# Substitutions in an antibody Fv modelled against an ACB domain-containing protein

Target, an ACB domain-containing protein: MSNDFEAAAAEVKTFTKKPTDGELLELYGLYKQATSGENTSSQPWAVQMEARAKWDAWTANKGKSQDAAKAEYVALVNKLKPSYA

Starting Fv, numbered sequentially along each chain: VH: EVQLQESGPSLVKPSQTLSLTCSVTGDSVKSDYWSWIRKFPGNKLEYMGYIDNNDNAGYHPSLKSRISITRDTSKNQHYLQLSSVTTEDTATYYCANDDKGYWGEGTLVTVSA VL: DIVLTQSPATLSVTPGDSVSLSCRASQSLSYFVHWYQQKSHESPRLLIKYLIIRESGIPSRFSGSGSGTDFTLSINSVETEDFGMYFCQQVKTVVFTFGGGTKLEIK

Predicted structure:
Amino acid sequence: MSNDFEAAAAEVKTFTKKPTDGELLELYGLYKQATSGENTSSQPWAVQMEARAKWDAWTANKGKSQDAAKAEYVALVNKLKPSYA
Amino acid sequence: EVQLQESGPSLVKPSQTLSLTCSVTGDSVKSDYWSWIRKFPGNKLEYMGYIDNNDNAGYHPSLKSRISITRDTSKNQHYLQLSSVTTEDTATYYCANDDKGYWGEGTLVTVSA
Amino acid sequence: DIVLTQSPATLSVTPGDSVSLSCRASQSLSYFVHWYQQKSHESPRLLIKYLIIRESGIPSRFSGSGSGTDFTLSINSVETEDFGMYFCQQVKTVVFTFGGGTKLEIK
Repeated sequence: MSNDFEAAAAEVKTFTKKPTDGELLELYGLYKQATSGENTSSQPWAVQMEARAKWDAWTANKGKSQDAAKAEYVALVNKLKPSYA
Repeated sequence: EVQLQESGPSLVKPSQTLSLTCSVTGDSVKSDYWSWIRKFPGNKLEYMGYIDNNDNAGYHPSLKSRISITRDTSKNQHYLQLSSVTTEDTATYYCANDDKGYWGEGTLVTVSA
Repeated sequence: DIVLTQSPATLSVTPGDSVSLSCRASQSLSYFVHWYQQKSHESPRLLIKYLIIRESGIPSRFSGSGSGTDFTLSINSVETEDFGMYFCQQVKTVVFTFGGGTKLEIK
């Protein structure tokens, strides 16, 4: 399980095509929940649009355990591989 | 937990200035801007403009010559003024903190002679 | 200004159908797209923010997708409470313009 997460994270870096920005945002949110747990950082101002979107993507995973977020990250990477690996 | 409430006249005559107030109550809302949005008869939404925490305002280009959005932080209020109204300005007017999904109930303003 | 074009203007469906609502932008938006629902006599309700993030309390039958200039709100197995207006909004550049809306109505 933890090996699967680290392998999936490494595999994303080797994709030959870039996933869409929305897919990358979803991956980011799960990655942060998986590695750092629940988001307790201060919410960025909305005019810091990229930072705010990332903050919201992380916070959307509130209530998930780190292990659940790892499993979902792996599942999402596996779903994306046919298109981008 | 955050509430927004629009207030102002429900009937305005053509060529007058429409003035609306948005009052924000509840928990302190951390937002870098507040918006005015209106819904026309026929269900079209128009983002009219915003004001940010630095009192910078931005406006829809079609309204730029007639619109002013201001605020009073000591009262937790922000204000819409739309000058030289016509019957085409008849709409339901909303104030919103739309980046957090908070909207007022809306107030119908009819522009009629 | 960024123009958003929603299609179709009206979509007539039977509860239980799955539907897709289209929003096309005049320029690339990345994930800076929100979706709103508005039922008769109600304020707009935020459904999806930043293309893919479901707002708290929104049922999982709602999802957002897309890239570039083409974006979709999907409703899997429409329920009777889902009928109403749907708007996309671009949040890339103030002023945050809306699309013209799609009316979802009972067939």

All structures and outcomes here were computed, and none has been tested in the laboratory.

## The light-chain loops and the target's helices

The first variant paired H:D55A with L:S30L and ranked lower than the starting design, which remained the baseline. (H: and L: mark the heavy and light chains; target residues have no prefix.) L:Ser30 had hydrogen-bonded to Asp21, whereas leucine could only lean against it. Position H:55 made no steady contact either way, so the missing bond was a plausible cause, although contacts with Gly22 and Ala46 also disappeared.

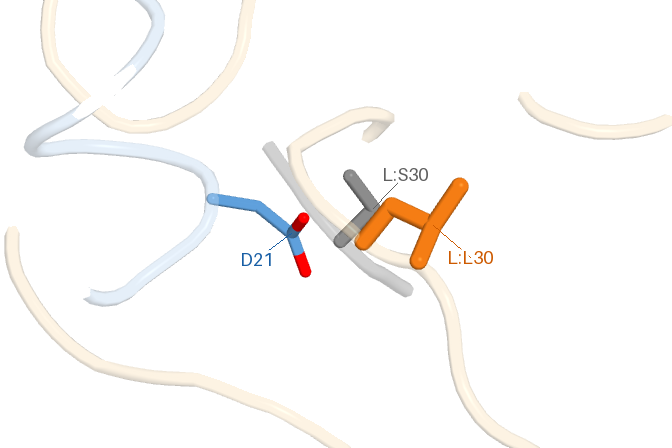
L:S30L beside Asp21, with the old side chain gray, the new one orange and the target blue. These views use one predicted model apiece and draw its polar contacts as dashes; the text follows the consensus of the predictions, so the two can differ.

L:I53E ranked far lower. L:Ile53 in CDR-L2 had rested on Asp56 and Ala57, and with glutamate there the complex could not be modelled confidently. Placing one carboxylate beside another probably added repulsion while removing a nonpolar contact.

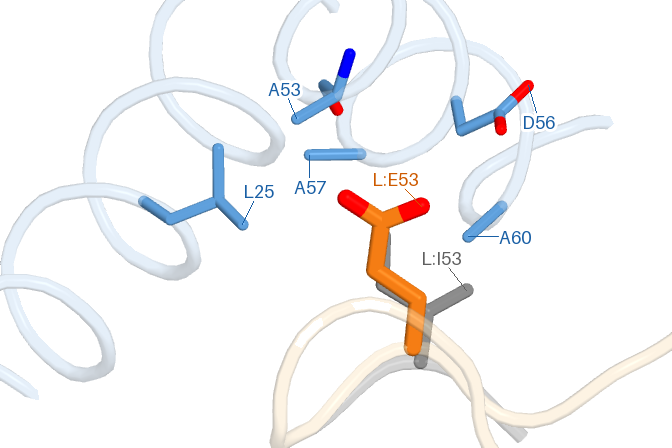
L:I53E laid onto the earlier pose, near Asp56, Ala57 and Ala60.

Two glycines, H:D32G and L:K49G, left the ranking about level and were not kept. H:Asp32 gave up its packing on Trp45 and Ala46 and its hydrogen bond to the Ala46 backbone. The salt bridges from framework residue L:Lys49 to Asp56 and from H:Asp99 to Arg52 also went. Neighbours may have compensated, since H:Asp99 took over the backbone bond and H:Ser31 reached Trp45.

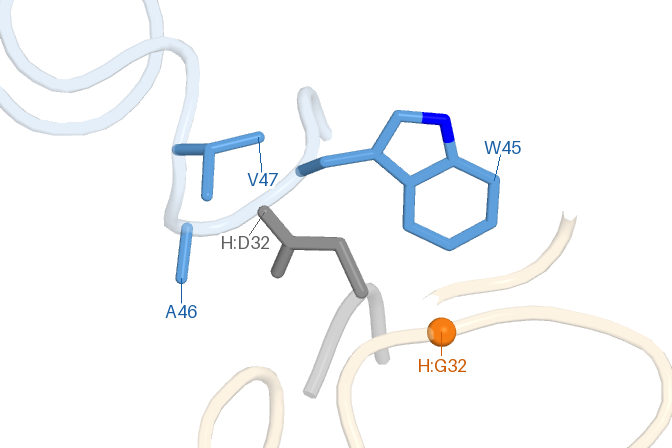
H:D32G next to Trp45, Ala46 and Val47.

With L:I52D, the design ranked far lower and had no reliable placement on the target. L:Ile52 had lain against Leu25 and Glu26. Aspartate likely suited neither, offering little nonpolar surface to the first and a like charge to the second.

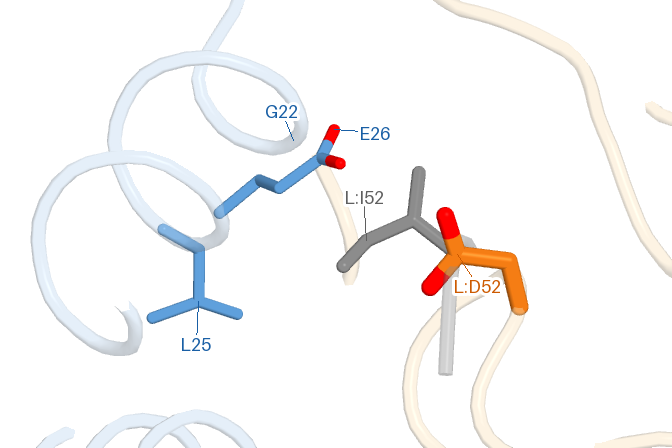
L:I52D near Gly22, Leu25 and Glu26.

L:I52Y ranked higher and became the baseline. Tyrosine preserved the packing on Leu25 and Glu26 and added a hydrogen bond to the Glu26 backbone. A broad, uncharged ring with a polar tip seemed well matched to this partly greasy, partly polar patch.

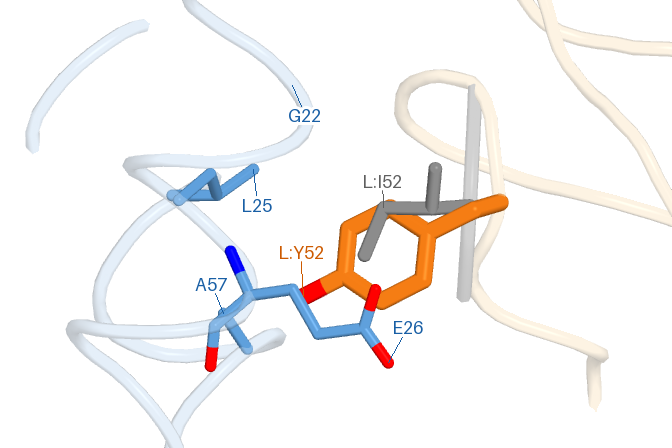
L:I52Y among Gly22, Leu25, Glu26 and Ala57.

Combining L:F32T and L:Y50R gave a far lower ranking. L:Phe32 had covered Met49 and Glu50, while L:Tyr50 had spanned Arg52, Ala53 and Asp56. Without the two rings, no trustworthy pose emerged. Threonine may have been too small, or arginine uncomfortable beside Arg52, but the pair could not separate these possibilities.

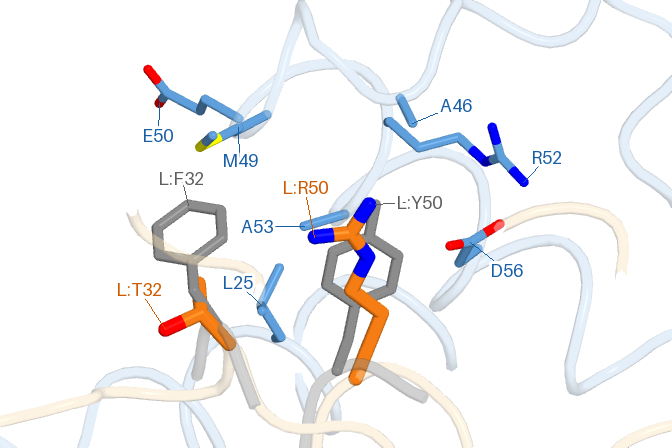
L:F32T and L:Y50R facing Met49, Glu50, Arg52, Ala53 and Asp56.

## CDR-H3, CDR-H2 and CDR-L2

The variant carrying H:D99E and L:Y52L ranked lower. In CDR-H3, the longer glutamate kept the salt bridge to Arg52 and gained packing and hydrogen bonds around Trp45, Ala46 and Arg52. Leucine at L:52 touched Gly22 and Glu26 but lost Leu25 and the backbone hydrogen bond, and H:Tyr33 slipped off Ala46. Leucine was the likelier culprit, although this variant did not isolate it.

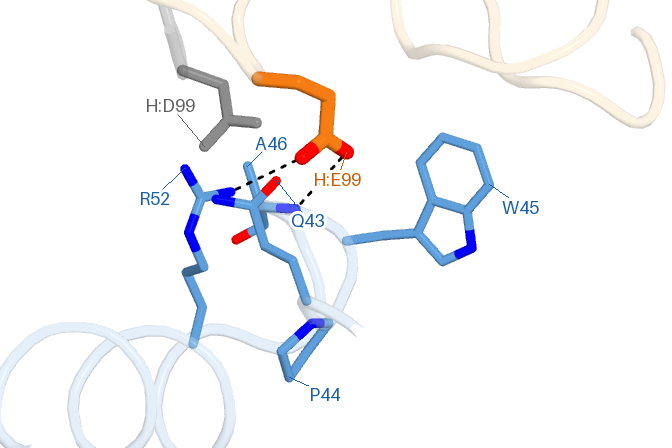
H:D99E beside Gln43, Trp45, Ala46 and Arg52.

H:N54E made no appreciable difference to the ranking, so the baseline stood. H:Asn54 in CDR-H2 had only grazed Trp45, and glutamate found no lasting partner, as might be expected at the rim of an interface.

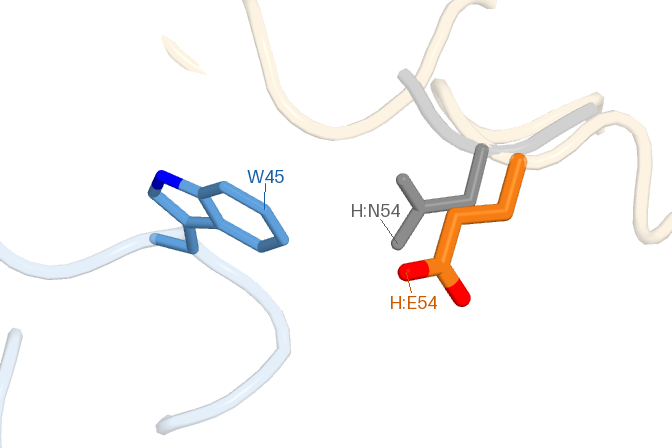
H:N54E near Trp45.

A far lower ranking followed L:L51S. Direct contacts hardly explained it, because L:Leu51 had merely brushed Gly22 and serine made no steady contact. However, L:Phe32 lost Glu50, L:Lys49 lost its packing on Asp56, and L:Tyr50 lost Arg52. The leucine may therefore have been holding its neighbours in position.

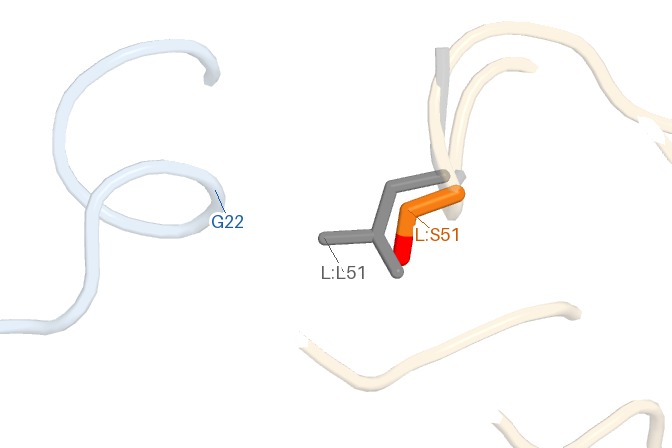
L:L51S near Gly22.

## Around Trp45 and Met49

H:Y33L ranked higher and was carried forward. Leucine in CDR-H1 packed on Ala46 and Val47, just as tyrosine had, so the contacts did not account for the gain. A smaller aliphatic side chain may simply have fitted this nonpolar stretch of target loop more comfortably.

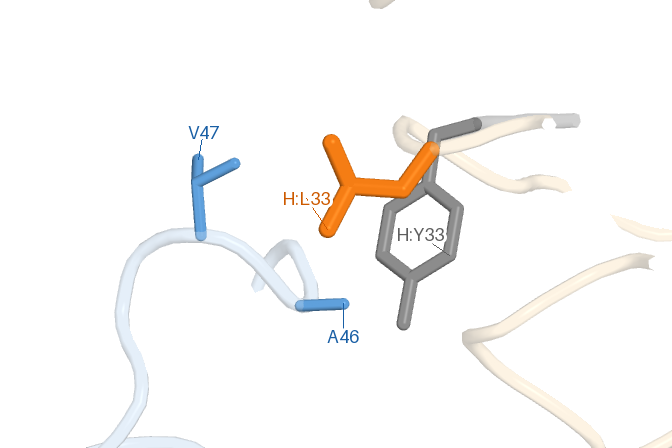
H:Y33L against Ala46 and Val47.

Tried alone on this baseline, H:D99E ranked about the same and was set aside. Glutamate retained aspartate's contacts with Ala46 and Arg52, adding packing on Trp45 and a hydrogen bond to the Ala46 backbone. The extra contacts brought no clear benefit, which also pointed to L:Y52L as the problem in the earlier pair.

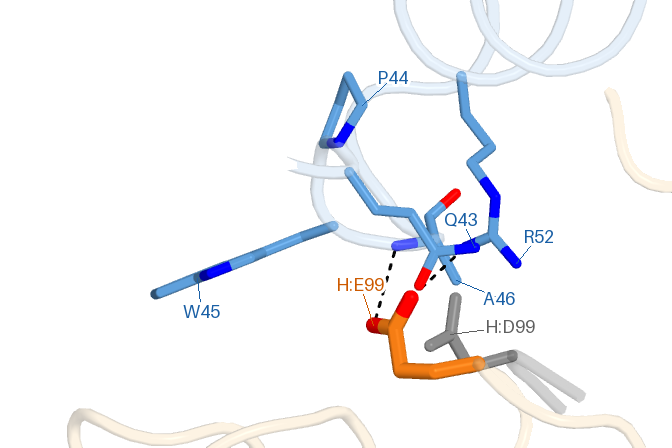
H:D99E with Gln43, Pro44, Trp45, Ala46 and Arg52.

Together, H:N53D and H:D99K ranked higher, and both entered the baseline. H:Asn53 had scarcely reached Trp45, but aspartate packed against it and formed a hydrogen bond. Lysine gave up position 99's salt bridge to Arg52, lay along Gln43 and Trp45, and made backbone hydrogen bonds with Gln43 and Arg52. H:Leu33 and H:Asp98 also settled on Trp45 as H:Asp32 withdrew, and H:Tyr50 met Val47. Fuller enclosure of the tryptophan could explain the gain, though neither substitution could be credited alone.

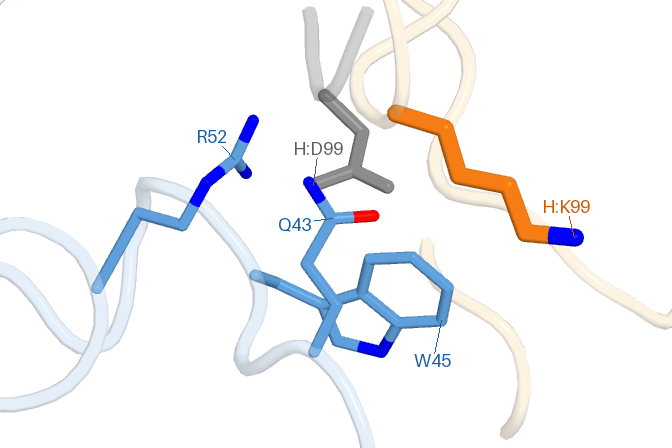
H:D99K near Gln43, Trp45 and Arg52, with the old binder laid onto the new pose.

The ranking held roughly steady with H:S31V and L:V94L, and neither was adopted. Valine at H:31 stayed as marginal to Trp45 as serine had been. The longer leucine in CDR-L3 packed on Val47 and Met49, previously only skimmed, but L:Phe96 lost Val47. One nonpolar contact had apparently been traded for another.

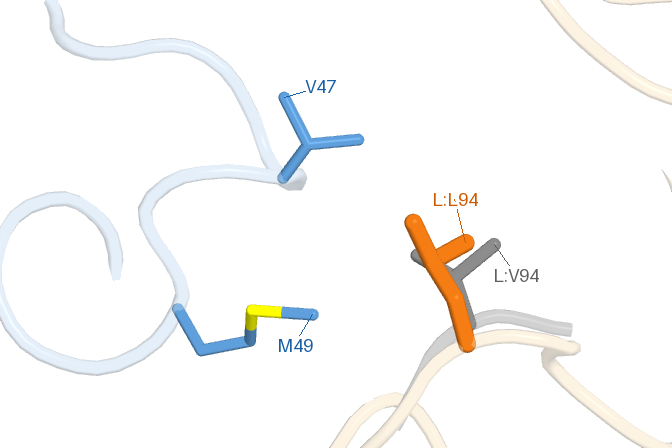
L:V94L beside Val47 and Met49.

L:T93M likewise ranked level with the baseline and was dropped. Both threonine and methionine sat at the fringe of Met49, so the added length produced no real packing.

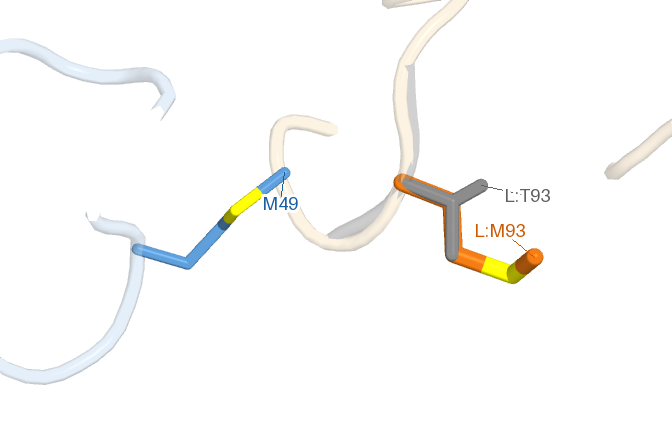
L:T93M near Met49.

## The light chain's aromatic residues

L:F32I with L:Y50K ranked far lower. The rings' contacts with Met49, Glu50, Arg52, Ala53 and Asp56 gave way to an uncertain model. Even with a hydrophobic residue retained at L:32, the result echoed the earlier double substitution. At least one ring seemed important, or else a positive charge at L:50 was poorly tolerated.

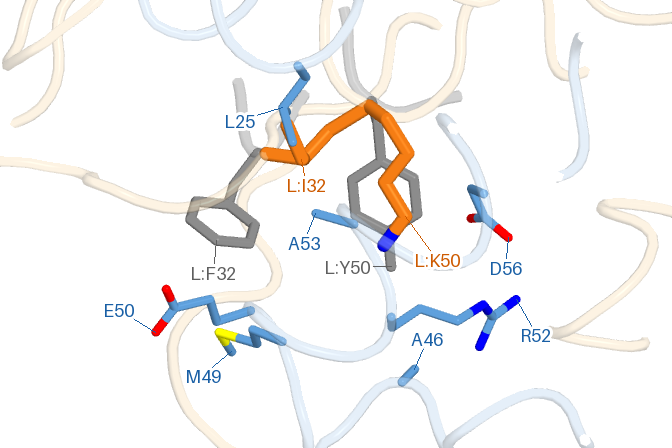
L:F32I and L:Y50K facing Met49, Glu50, Arg52, Ala53 and Asp56.

The pair H:D32W and L:Y31H also ranked far lower. Tryptophan packed on Trp45, which H:Asp32 by then hardly reached, but H:Asp98 and H:Lys99 lost their packing there. Histidine kept L:Tyr31's contact with Leu25 and hydrogen bond to Glu50 while losing Asp21, Gly22 and Ala53, and L:Ile53 left Ala60. Crowding around Trp45, reduced coverage of the helices, or both could have been responsible.

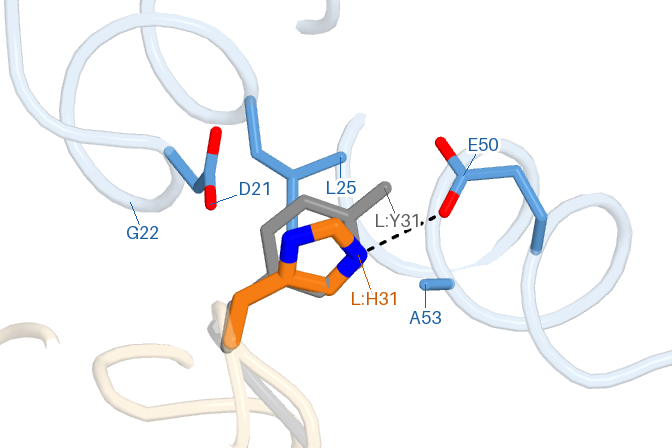
L:Y31H among Asp21, Gly22, Leu25, Glu50 and Ala53.

## What the target asked of a binder

The best design carried L:I52Y, H:Y33L, H:N53D and H:D99K. It ranked far higher than the start and had a confidently predicted interface.

Its sequence: VH: EVQLQESGPSLVKPSQTLSLTCSVTGDSVKSDLWSWIRKFPGNKLEYMGYIDDNDNAGYHPSLKSRISITRDTSKNQHYLQLSSVTTEDTATYYCANDKKGYWGEGTLVTVSA VL: DIVLTQSPATLSVTPGDSVSLSCRASQSLSYFVHWYQQKSHESPRLLIKYLYIRESGIPSRFSGSGSGTDFTLSINSVETEDFGMYFCQQVKTVVFTFGGGTKLEIK

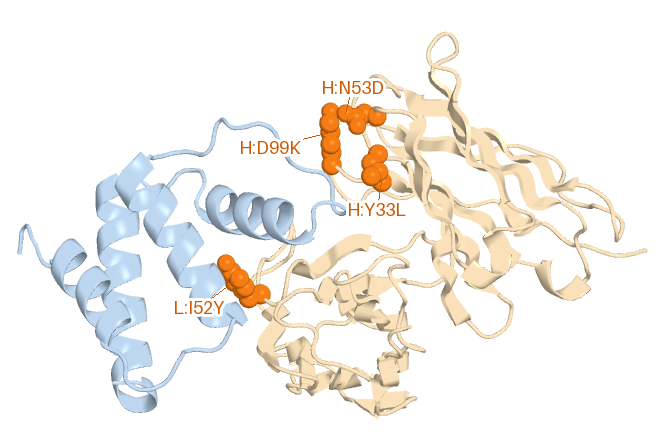
The final complex, with the target pale blue, the binder pale orange and the substituted side chains as orange spheres.

On the helices, the predictions favored broad, uncharged side chains: L:Tyr31 across Asp21, Gly22, Leu25 and Ala53, L:Phe32 over Met49, L:Tyr50 along Arg52 to Asp56, and L:Ile53 by Ala57 and Ala60. Tyrosine was the preferred residue at L:52, on Leu25 and Glu26, although its backbone hydrogen bond was absent from the final model. A small hydrogen-bond donor at L:30 appeared to suit Asp21, and leucine at L:51 seemed to support its neighbours.

On the target's loop, they favored leucine at H:33 against Trp45 and Val47, with H:Asp53 and H:Lys99 together closing around Trp45. H:Asp98 supplied the salt bridge to Arg52 in the final model, and L:Phe96 covered Ala46, Val47 and Met49.

The predictions argued against acidic residues at L:52 or L:53, a small polar residue at L:51, replacing L:Phe32 and L:Tyr50 together, and pairing tryptophan at H:32 with histidine at L:31. Larger side chains at the rim, at H:31, H:54, L:93 and L:94, offered no clear predicted benefit.